The target is a molybdopterin synthase sulfur carrier subunit from Chloroflexota.

Target sequence: MPTLFIPIEMRKLTNGAKSIEVAGITLRDAVSELNGLFPGIQDEIFSGTRIRPGLAAVIDGEQTVEGPRAKLKINSEVHFLKPISGGC

Starting nanobody, numbered sequentially along the chain: QVQLQESGGGLVQAGGSLRLSCAASGTISSDDIYGWYRQAPGKEREFVATINGYRRTGYADSVKGRFTISRDNAKNTVYLQMNSLKPEDTAVYYCAVLLISQGNKRYWGQGTQVTVSS

The predicted pose of the binder on its target:
């Protein structure tokens, strides 16, 4: 099962969980599953049909260019990261 | 310990309906989250639906509008109503529970076969 790694700022939504195993076969299905488990987290990841601006989805060490349609392997590790844009 | 028992599977013609049930036993809180998953032969296990303690639901895109998850907290039972069934819905359907009250521990049922004939 793919594993979604939860960034610290979202962990209040996941009951403190640092990671959650999912069975979604695309990033969209995985996030929809995650939102069913922890309502509200989908809006922190997606804006409409796209990954939210200022958030990157990194699948198995590579930032996705397919967005929510990106496919996941059976043991994929997905991280949601905020790229450093400068400032503070 | 948590045990999950699915029932209601079977053979149905395309366009038909089935209702799956999953009875849970053991230490389970009304806040814990239930889900339905499925696995077709030669494919990986796939997310179908979830329902949390406030009865908020999530569905995979492939089943939205056709499947409905519900729960009866008095009976510790979760249901999956499957309408407009298609041959591609053929799979073993698994019930799962995520124990939010117990460190997000997850338990799985044994599965029930659903076969949709054309």
């Amino acid at each position: 099962m793919p594993t979604l790694f939860i960034p610290i700022e979202m962990r209040k939504l996941t009951n403190g969980a640092k990671s959650i195993e999912v069975a979604g076969i695309t990033l969209r299905d995985a996030v929809s599953e995650l939102n069913g488990l922890f309502p509200g987290i989908q809006d922190e990841i997606f804006s409409g049909t796209r990954i939210r601006p200022g958030l990157a989805a990194v699948i198995d060490g590579e930032q996705t260019v397919e967005g929510p349609r990106a496919k996941l392997k059976i043991n994929s590790e997905v991280h949601f990261l905020k790229p450093i844009s400068g400032g503070c | 310990q948590v045990q999950l028992q699915e029932s209601g599977g079977g053979l149905v013609q395309a366009g038909g309906s089935l209702r799956l049930s999953c009875a849970a036993s053991g230490t389970i809180s009304s806040d814990d989250i239930y889900g339905w998953y499925r696995q077709a032969p030669g494919k990986e296990r796939e997310f179908v639906a979830t329902i949390n303690g406030y009865r908020r639901t999530g569905y995979a895109d492939s089943v939205k509008g056709r499947f409905t998850i519900s729960r009866d907290n008095a009976k510790n039972t979760v249901y999956l109503q499957m309408n407009s069934l298609k041959p591609e819905d053929t799979a073993v359907y698994y019930c799962a529970v995520l124990l939010i009250s117990q460190g997000n521990k997850r338990y799985w049922g044994q599965g029930t076969q659903v076969t949709v004939s054309s």

Every structure and binding outcome described here is computed rather than measured.

## Candidate 1

I100Y+R106H gives a large predicted loss against the starting nanobody, the initial parent sequence. In the parent's CDR3, Ile100 rests against target Phe38 and hydrogen-bonds through its backbone to target Asn15, while Arg106 bonds to the backbone of target Glu21. The candidate cannot be placed reliably, so whether tyrosine's bulk or histidine's shorter reach matters is unresolved.

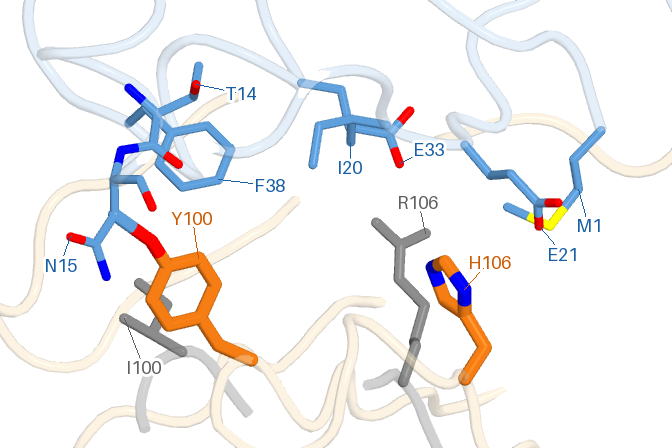
I100Y+R106H near target Asn15, Glu21 and Phe38, with old side chains gray, new ones orange and target residues blue. The close-ups each come from a single predicted structure, whose polar contacts are dashed; the text follows the consensus of the predictions, so the two can differ.

## Candidate 2

T50Q+L98F is predicted to be neutral, and the parent stays. In CDR2, Gln50 keeps threonine's contact with target Gly36 but trades Leu37 for Glu33, hydrogen-bonding to its backbone. In CDR3, Phe98 covers target Leu37 and Phe38 just as leucine does. Binder Tyr59 loses its backbone bond to target Ser32, which may cancel the new bond.

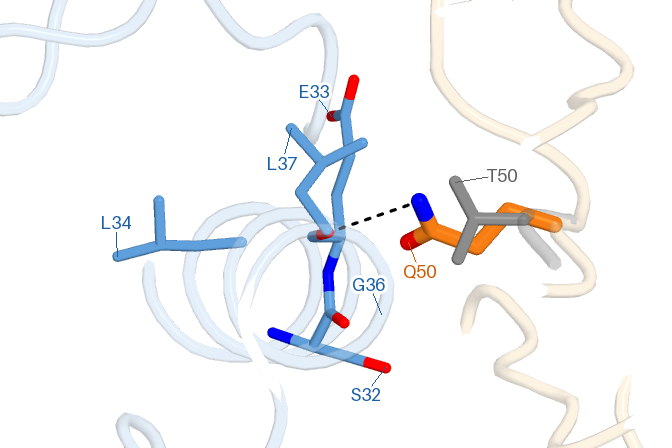
T50Q beside target Glu33, Gly36 and Leu37.

## Candidate 3

G58T+N104V is computed to be unfavorable. In the parent, CDR2's Gly58 only grazes target Gly36, and CDR3's Asn104 lies loosely near target Thr14, Asn15 and Phe38. Both substitutions introduce β-branched side chains, and valine also removes a polar amide. With no dependable model of the complex, neither can be singled out.

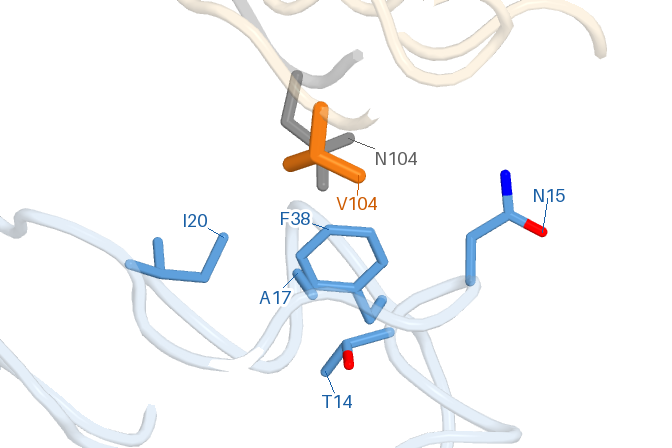
N104V among target Thr14, Asn15, Ala17, Ile20 and Phe38.

## Candidate 4

N52R+L98M is predicted to strengthen binding and becomes the parent sequence. Asn52 in CDR2 scarcely reaches target Gly36 and Pro39, whereas the longer arginine hydrogen-bonds to the backbone of target Leu37. Met98 sits more loosely than leucine against target Leu37 and Phe38, while binder Asn104 now meets Phe38. The arginine bond is a plausible source of the gain, though neither substitution is tested alone.

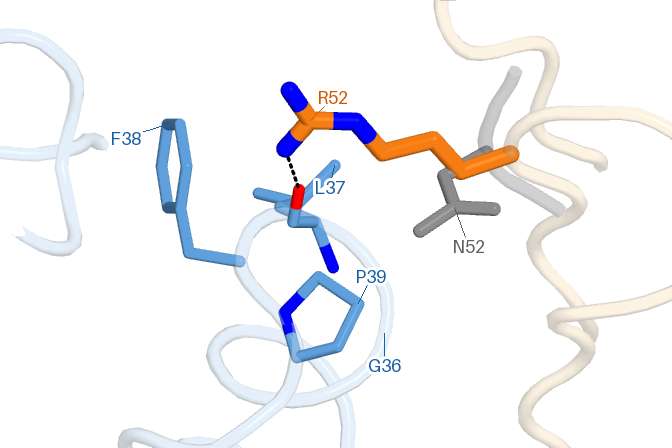
N52R beside target Gly36, Leu37, Phe38 and Pro39.

## Candidate 5

G58A+I100L brings a large predicted gain, and both substitutions are carried forward. Ala58 lightly brushes target Ser32 and Gly36, where glycine has no consistent contact. Leu100 preserves isoleucine's backbone bond to target Asn15. These small contact changes do not explain so large an effect. Alanine may steady the backbone, or leucine may let CDR3 settle more comfortably.

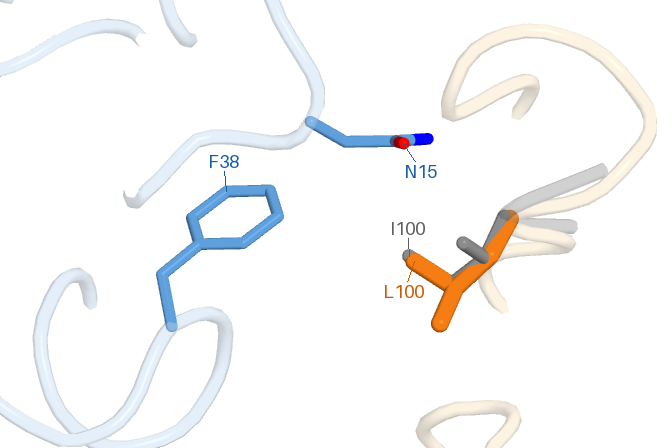
I100L next to target Asn15 and Phe38.

## Candidate 6

R52L+N104R is predicted to be strongly deleterious. Leu52 retains arginine's contact with target Pro39 but cannot make its hydrogen bond to Leu37. Arg104 still meets target Phe38, yet lacks the bonds that Asn104 makes in the current parent to target Asn15 and the Thr14 backbone.

Elsewhere, binder Leu100 loses its bond to Asn15, and binder Trp108 leaves target Met1. A new salt bridge from binder Arg106 to target Glu33, and contact between binder Asp61 and target Arg28, apparently do not compensate.

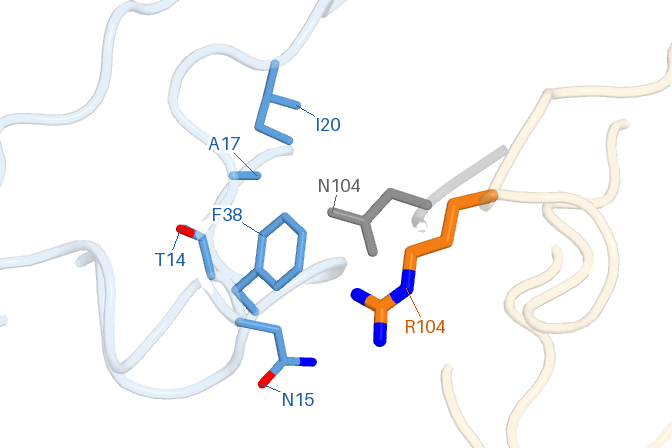
N104R among target Thr14, Asn15, Ala17, Ile20 and Phe38.

## Candidate 7

I33V+R106N is predicted to weaken binding greatly. Valine trims the CDR1 side chain that leans on target Leu37, and asparagine may be too short to reproduce Arg106's bond to the target Glu21 backbone. Both explanations are inferences from the parent, since the candidate's placement is uncertain.

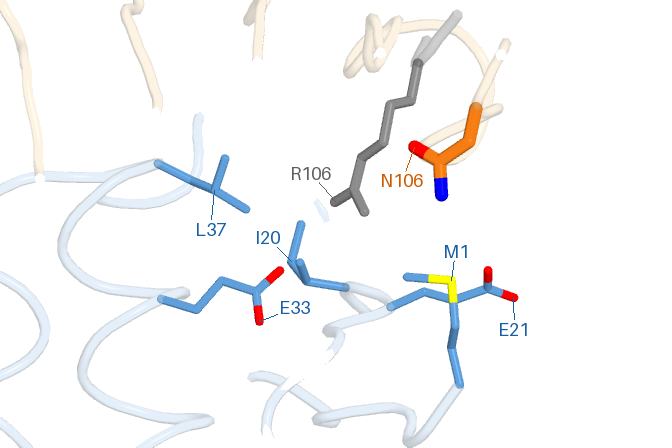
R106N near target Met1, Ile20, Glu21, Glu33 and Leu37.

## Candidate 8

For M98L+L100Q, the result is a large predicted loss. Leu98 touches target Leu37 as methionine does. Gln100 only skims target Asn15, Leu37 and Phe38, and neither it nor binder Asn104 keeps the parent's bond to Asn15. A polar amide may be poorly suited to this partly hydrophobic spot, unsettling the loop.

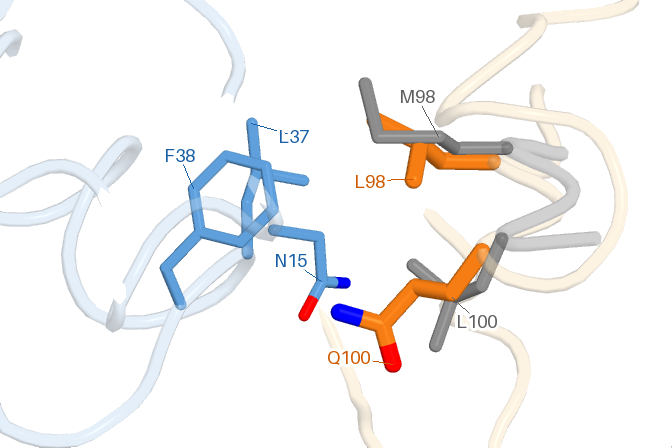
M98L+L100Q beside target Asn15, Leu37 and Phe38.

## Candidate 9

G103R+R106N is computed to be highly unfavorable and yields no trustworthy binding geometry. It puts a long, charged side chain at CDR3's Gly103, which lies at the fringe of target Asn15, and again removes the arginine that bonds to target Glu21. Every replacement of Arg106 has accompanied a large predicted loss, which suggests that it matters, although another substitution is always present.

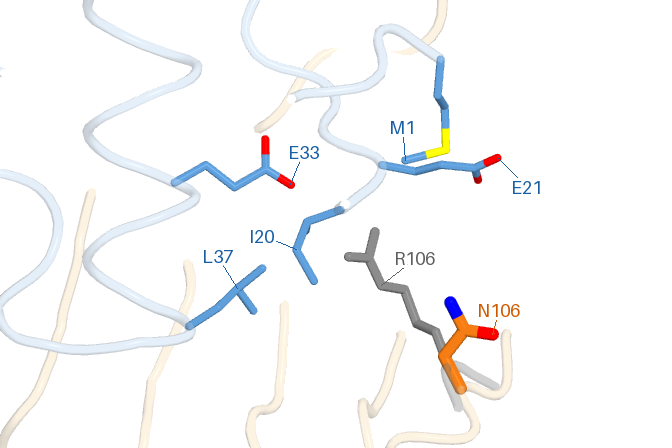
R106N, with the candidate laid onto the parent's pose, near target Ile20, Glu21 and Glu33.

## Candidate 10

R56D+A58V produces a large predicted loss. In CDR2, Arg56 lies against target Pro39, whereas the short, acidic aspartate finds no lasting partner. Val58 and binder Thr50 both gain contact with target Gly36, but binder Tyr59 loses its backbone bond to target Ser32. Together with candidate 3, this hints that a branched side chain at position 58 displaces its neighbors.

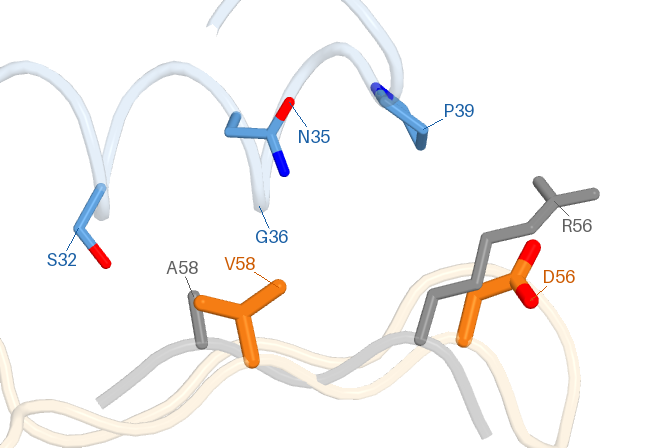
R56D+A58V near target Ser32, Asn35, Gly36 and Pro39.

## Candidate 11

R52Y+L100F is predicted to weaken binding sharply. Tyr52 stays against target Pro39 without arginine's bond to the Leu37 backbone. Phe100 keeps the backbone bond to target Asn15 and adds close contact with Asn15 and Phe38, and binder Met98 also reaches Phe38. The missing bond may contribute, and the extra hydrophobic contact does not rescue the pair.

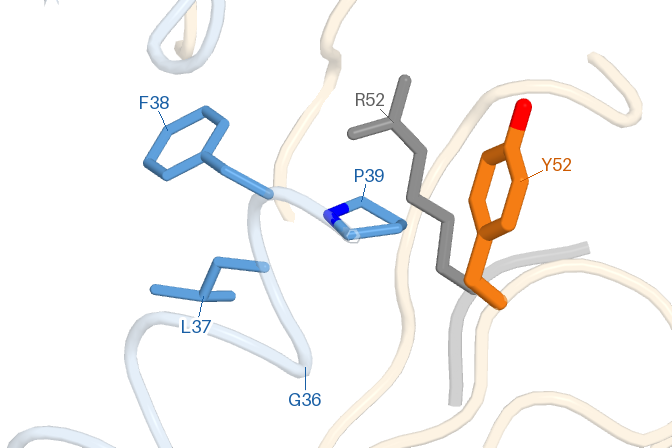
R52Y beside target Gly36, Leu37, Phe38 and Pro39.

## Candidate 12

With M98L+N104A, the predicted loss is large. Leucine replaces the methionine touching target Leu37, and alanine removes the amide that bonds to target Thr14 and Asn15 and rests on Phe38. Losing those interactions is a reasonable explanation, but the modelled complex is too uncertain to confirm it, and M98L also appears in the unfavorable candidate 8.

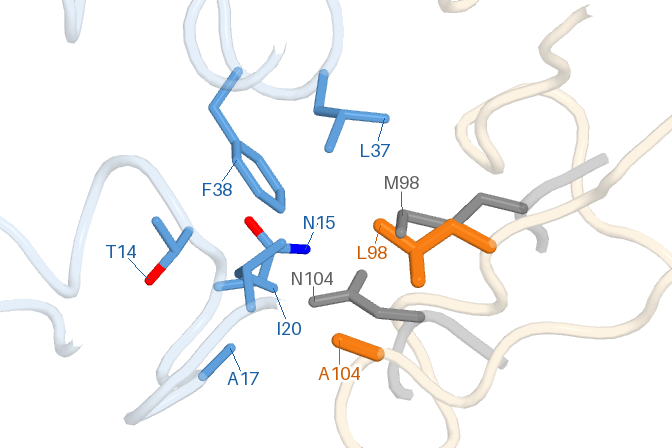
M98L+N104A near target Thr14, Asn15, Leu37 and Phe38.

## Candidate 13

R52K+N104S is predicted to be markedly deleterious. Lys52 preserves the positive charge and the contact with target Pro39, but not the bond to Leu37, so charge alone does not reproduce arginine's interactions. Ser104 gives up target Thr14, Asn15 and Phe38 for a glancing contact with Ile20. As in candidate 6, binder Leu100 loses its Asn15 bond and Trp108 leaves target Met1, while Arg106 pairs with target Glu33.

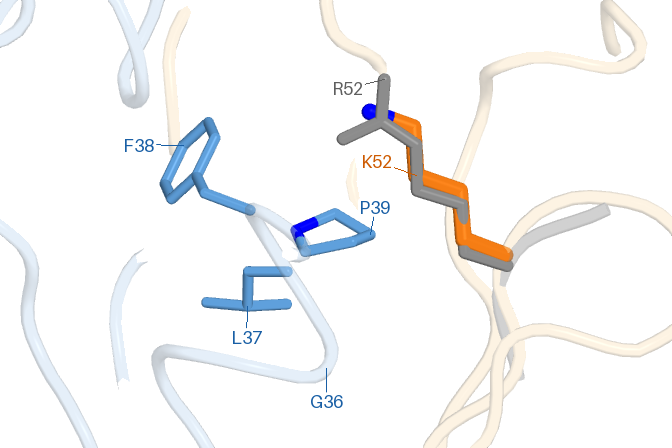
R52K beside target Gly36, Leu37, Phe38 and Pro39.

## Candidate 14

R52N+M98I results in a predicted loss. Back at asparagine, position 52 lacks the bond to target Leu37 and only brushes Gly36 and Pro39. Ile98 maintains methionine's contact with Leu37. Binder Arg106 gains the salt bridge to target Glu33, but the bonds from binder Leu100 and Asn104 to target Thr14 and Asn15 disappear. Since neither residue is substituted, their bonding seems to depend on how the whole loop sits.

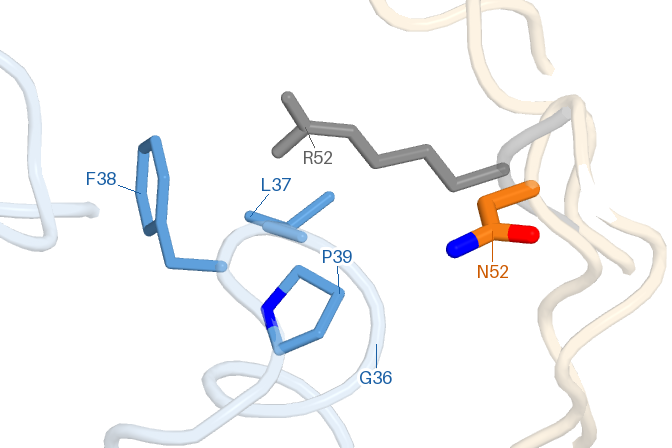
N52 in place of arginine (R52N), beside target Gly36, Leu37 and Pro39.

## Candidate 15

R52D+N104P is predicted to be neutral, so the parent is kept. Asp52 loses the bond to target Leu37 and has only faint contact with Gly36 and Pro39. Pro104 exchanges target Thr14, Asn15 and Phe38 for Ile20, and binder Leu100 loses its Asn15 bond. Binder Met98 gains target Phe38, and Arg106 gains the Glu33 salt bridge.

Those two gains also occur in unfavorable candidates, so they do not readily explain the result. Proline may compensate by stiffening CDR3 and fitting against Ile20. The hydrogen bonds at positions 52 and 104 are evidently not indispensable in the predictions.

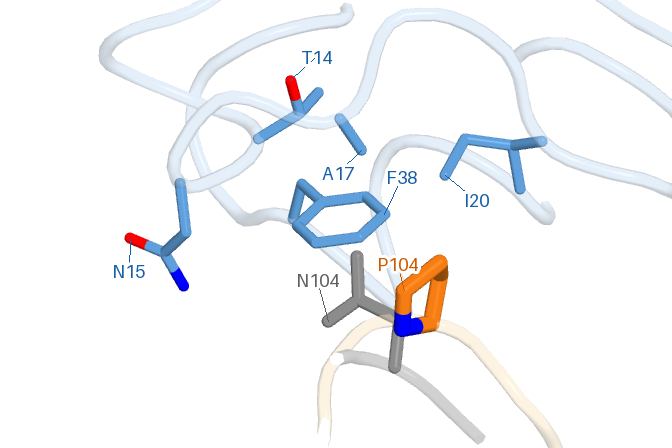
N104P among target Thr14, Asn15, Ala17, Ile20 and Phe38.

## Candidate 16

I33V+R52P is computed to be very unfavorable. Val33 still meets target Leu37, and Pro52 still meets Pro39, but arginine's bond to the Leu37 backbone is gone. Binder Thr50 gains contact with target Gly36 and Met98 with Phe38, to no net benefit. The lost bond, proline's constraint on CDR2 and valine's smaller surface could each contribute.

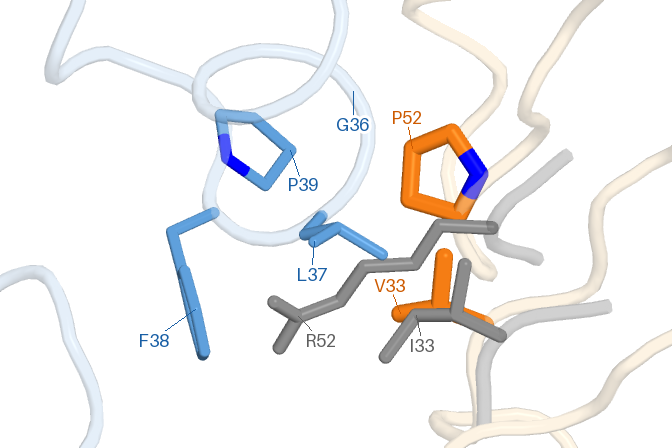
I33V+R52P beside target Gly36, Leu37, Phe38 and Pro39.

## What the predictions favor

The best design is candidate 5, carrying N52R+G58A+L98M+I100L. It shows a large predicted gain over the start, with an interface modelled at moderate confidence.

Final sequence: QVQLQESGGGLVQAGGSLRLSCAASGTISSDDIYGWYRQAPGKEREFVATIRGYRRTAYADSVKGRFTISRDNAKNTVYLQMNSLKPEDTAVYYCAVMLLSQGNKRYWGQGTQVTVSS

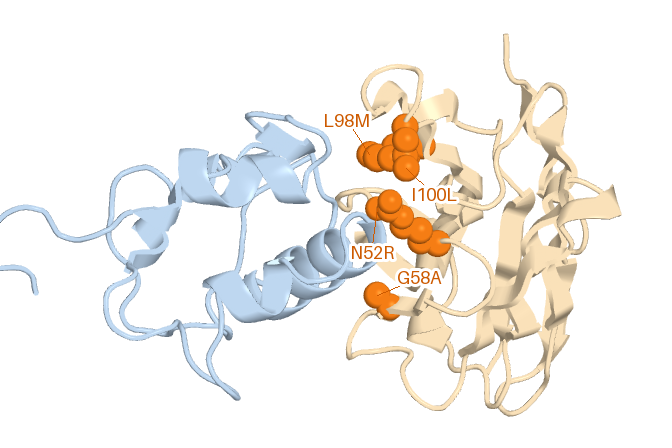
The final complex, with the target pale blue, the binder pale orange and side chains that differ from the start as orange spheres.

The nanobody's framework carries much of this interface, although none of its positions is varied. Its aromatic Tyr37 and Phe47 cover target Ala23 and Glu33, with Tyr37 bonding to Glu33 and Phe47 to the Ala23 backbone. Binder Glu44, Glu46 and Trp108 touch target Ile74, Ile25 and Met1, respectively. Binder Asp61 forms a salt bridge with target Arg28, though it also lies near the like-charged Asp29.

Around target Leu37 and Pro39, the predictions favor hydrophobic Ile33 and Met98 in the binder, with long arginines at 52 and 56. They favor a small alanine at 58, beside Tyr59's backbone bond to target Ser32. In CDR3, they favor aliphatic Leu100 and polar Asn104 facing target Asn15, and Arg106 reaching the Glu21 backbone. Asp52 with Pro104 is a comparable alternative.

The predictions argue against β-branched residues at 58, aromatic or polar replacements at 100, shorter side chains at 33 and 106, and trading hydrogen bonds merely for more hydrophobic contact. Because every substitution is tested in a pair, these preferences are firmer for the combinations than for any single residue.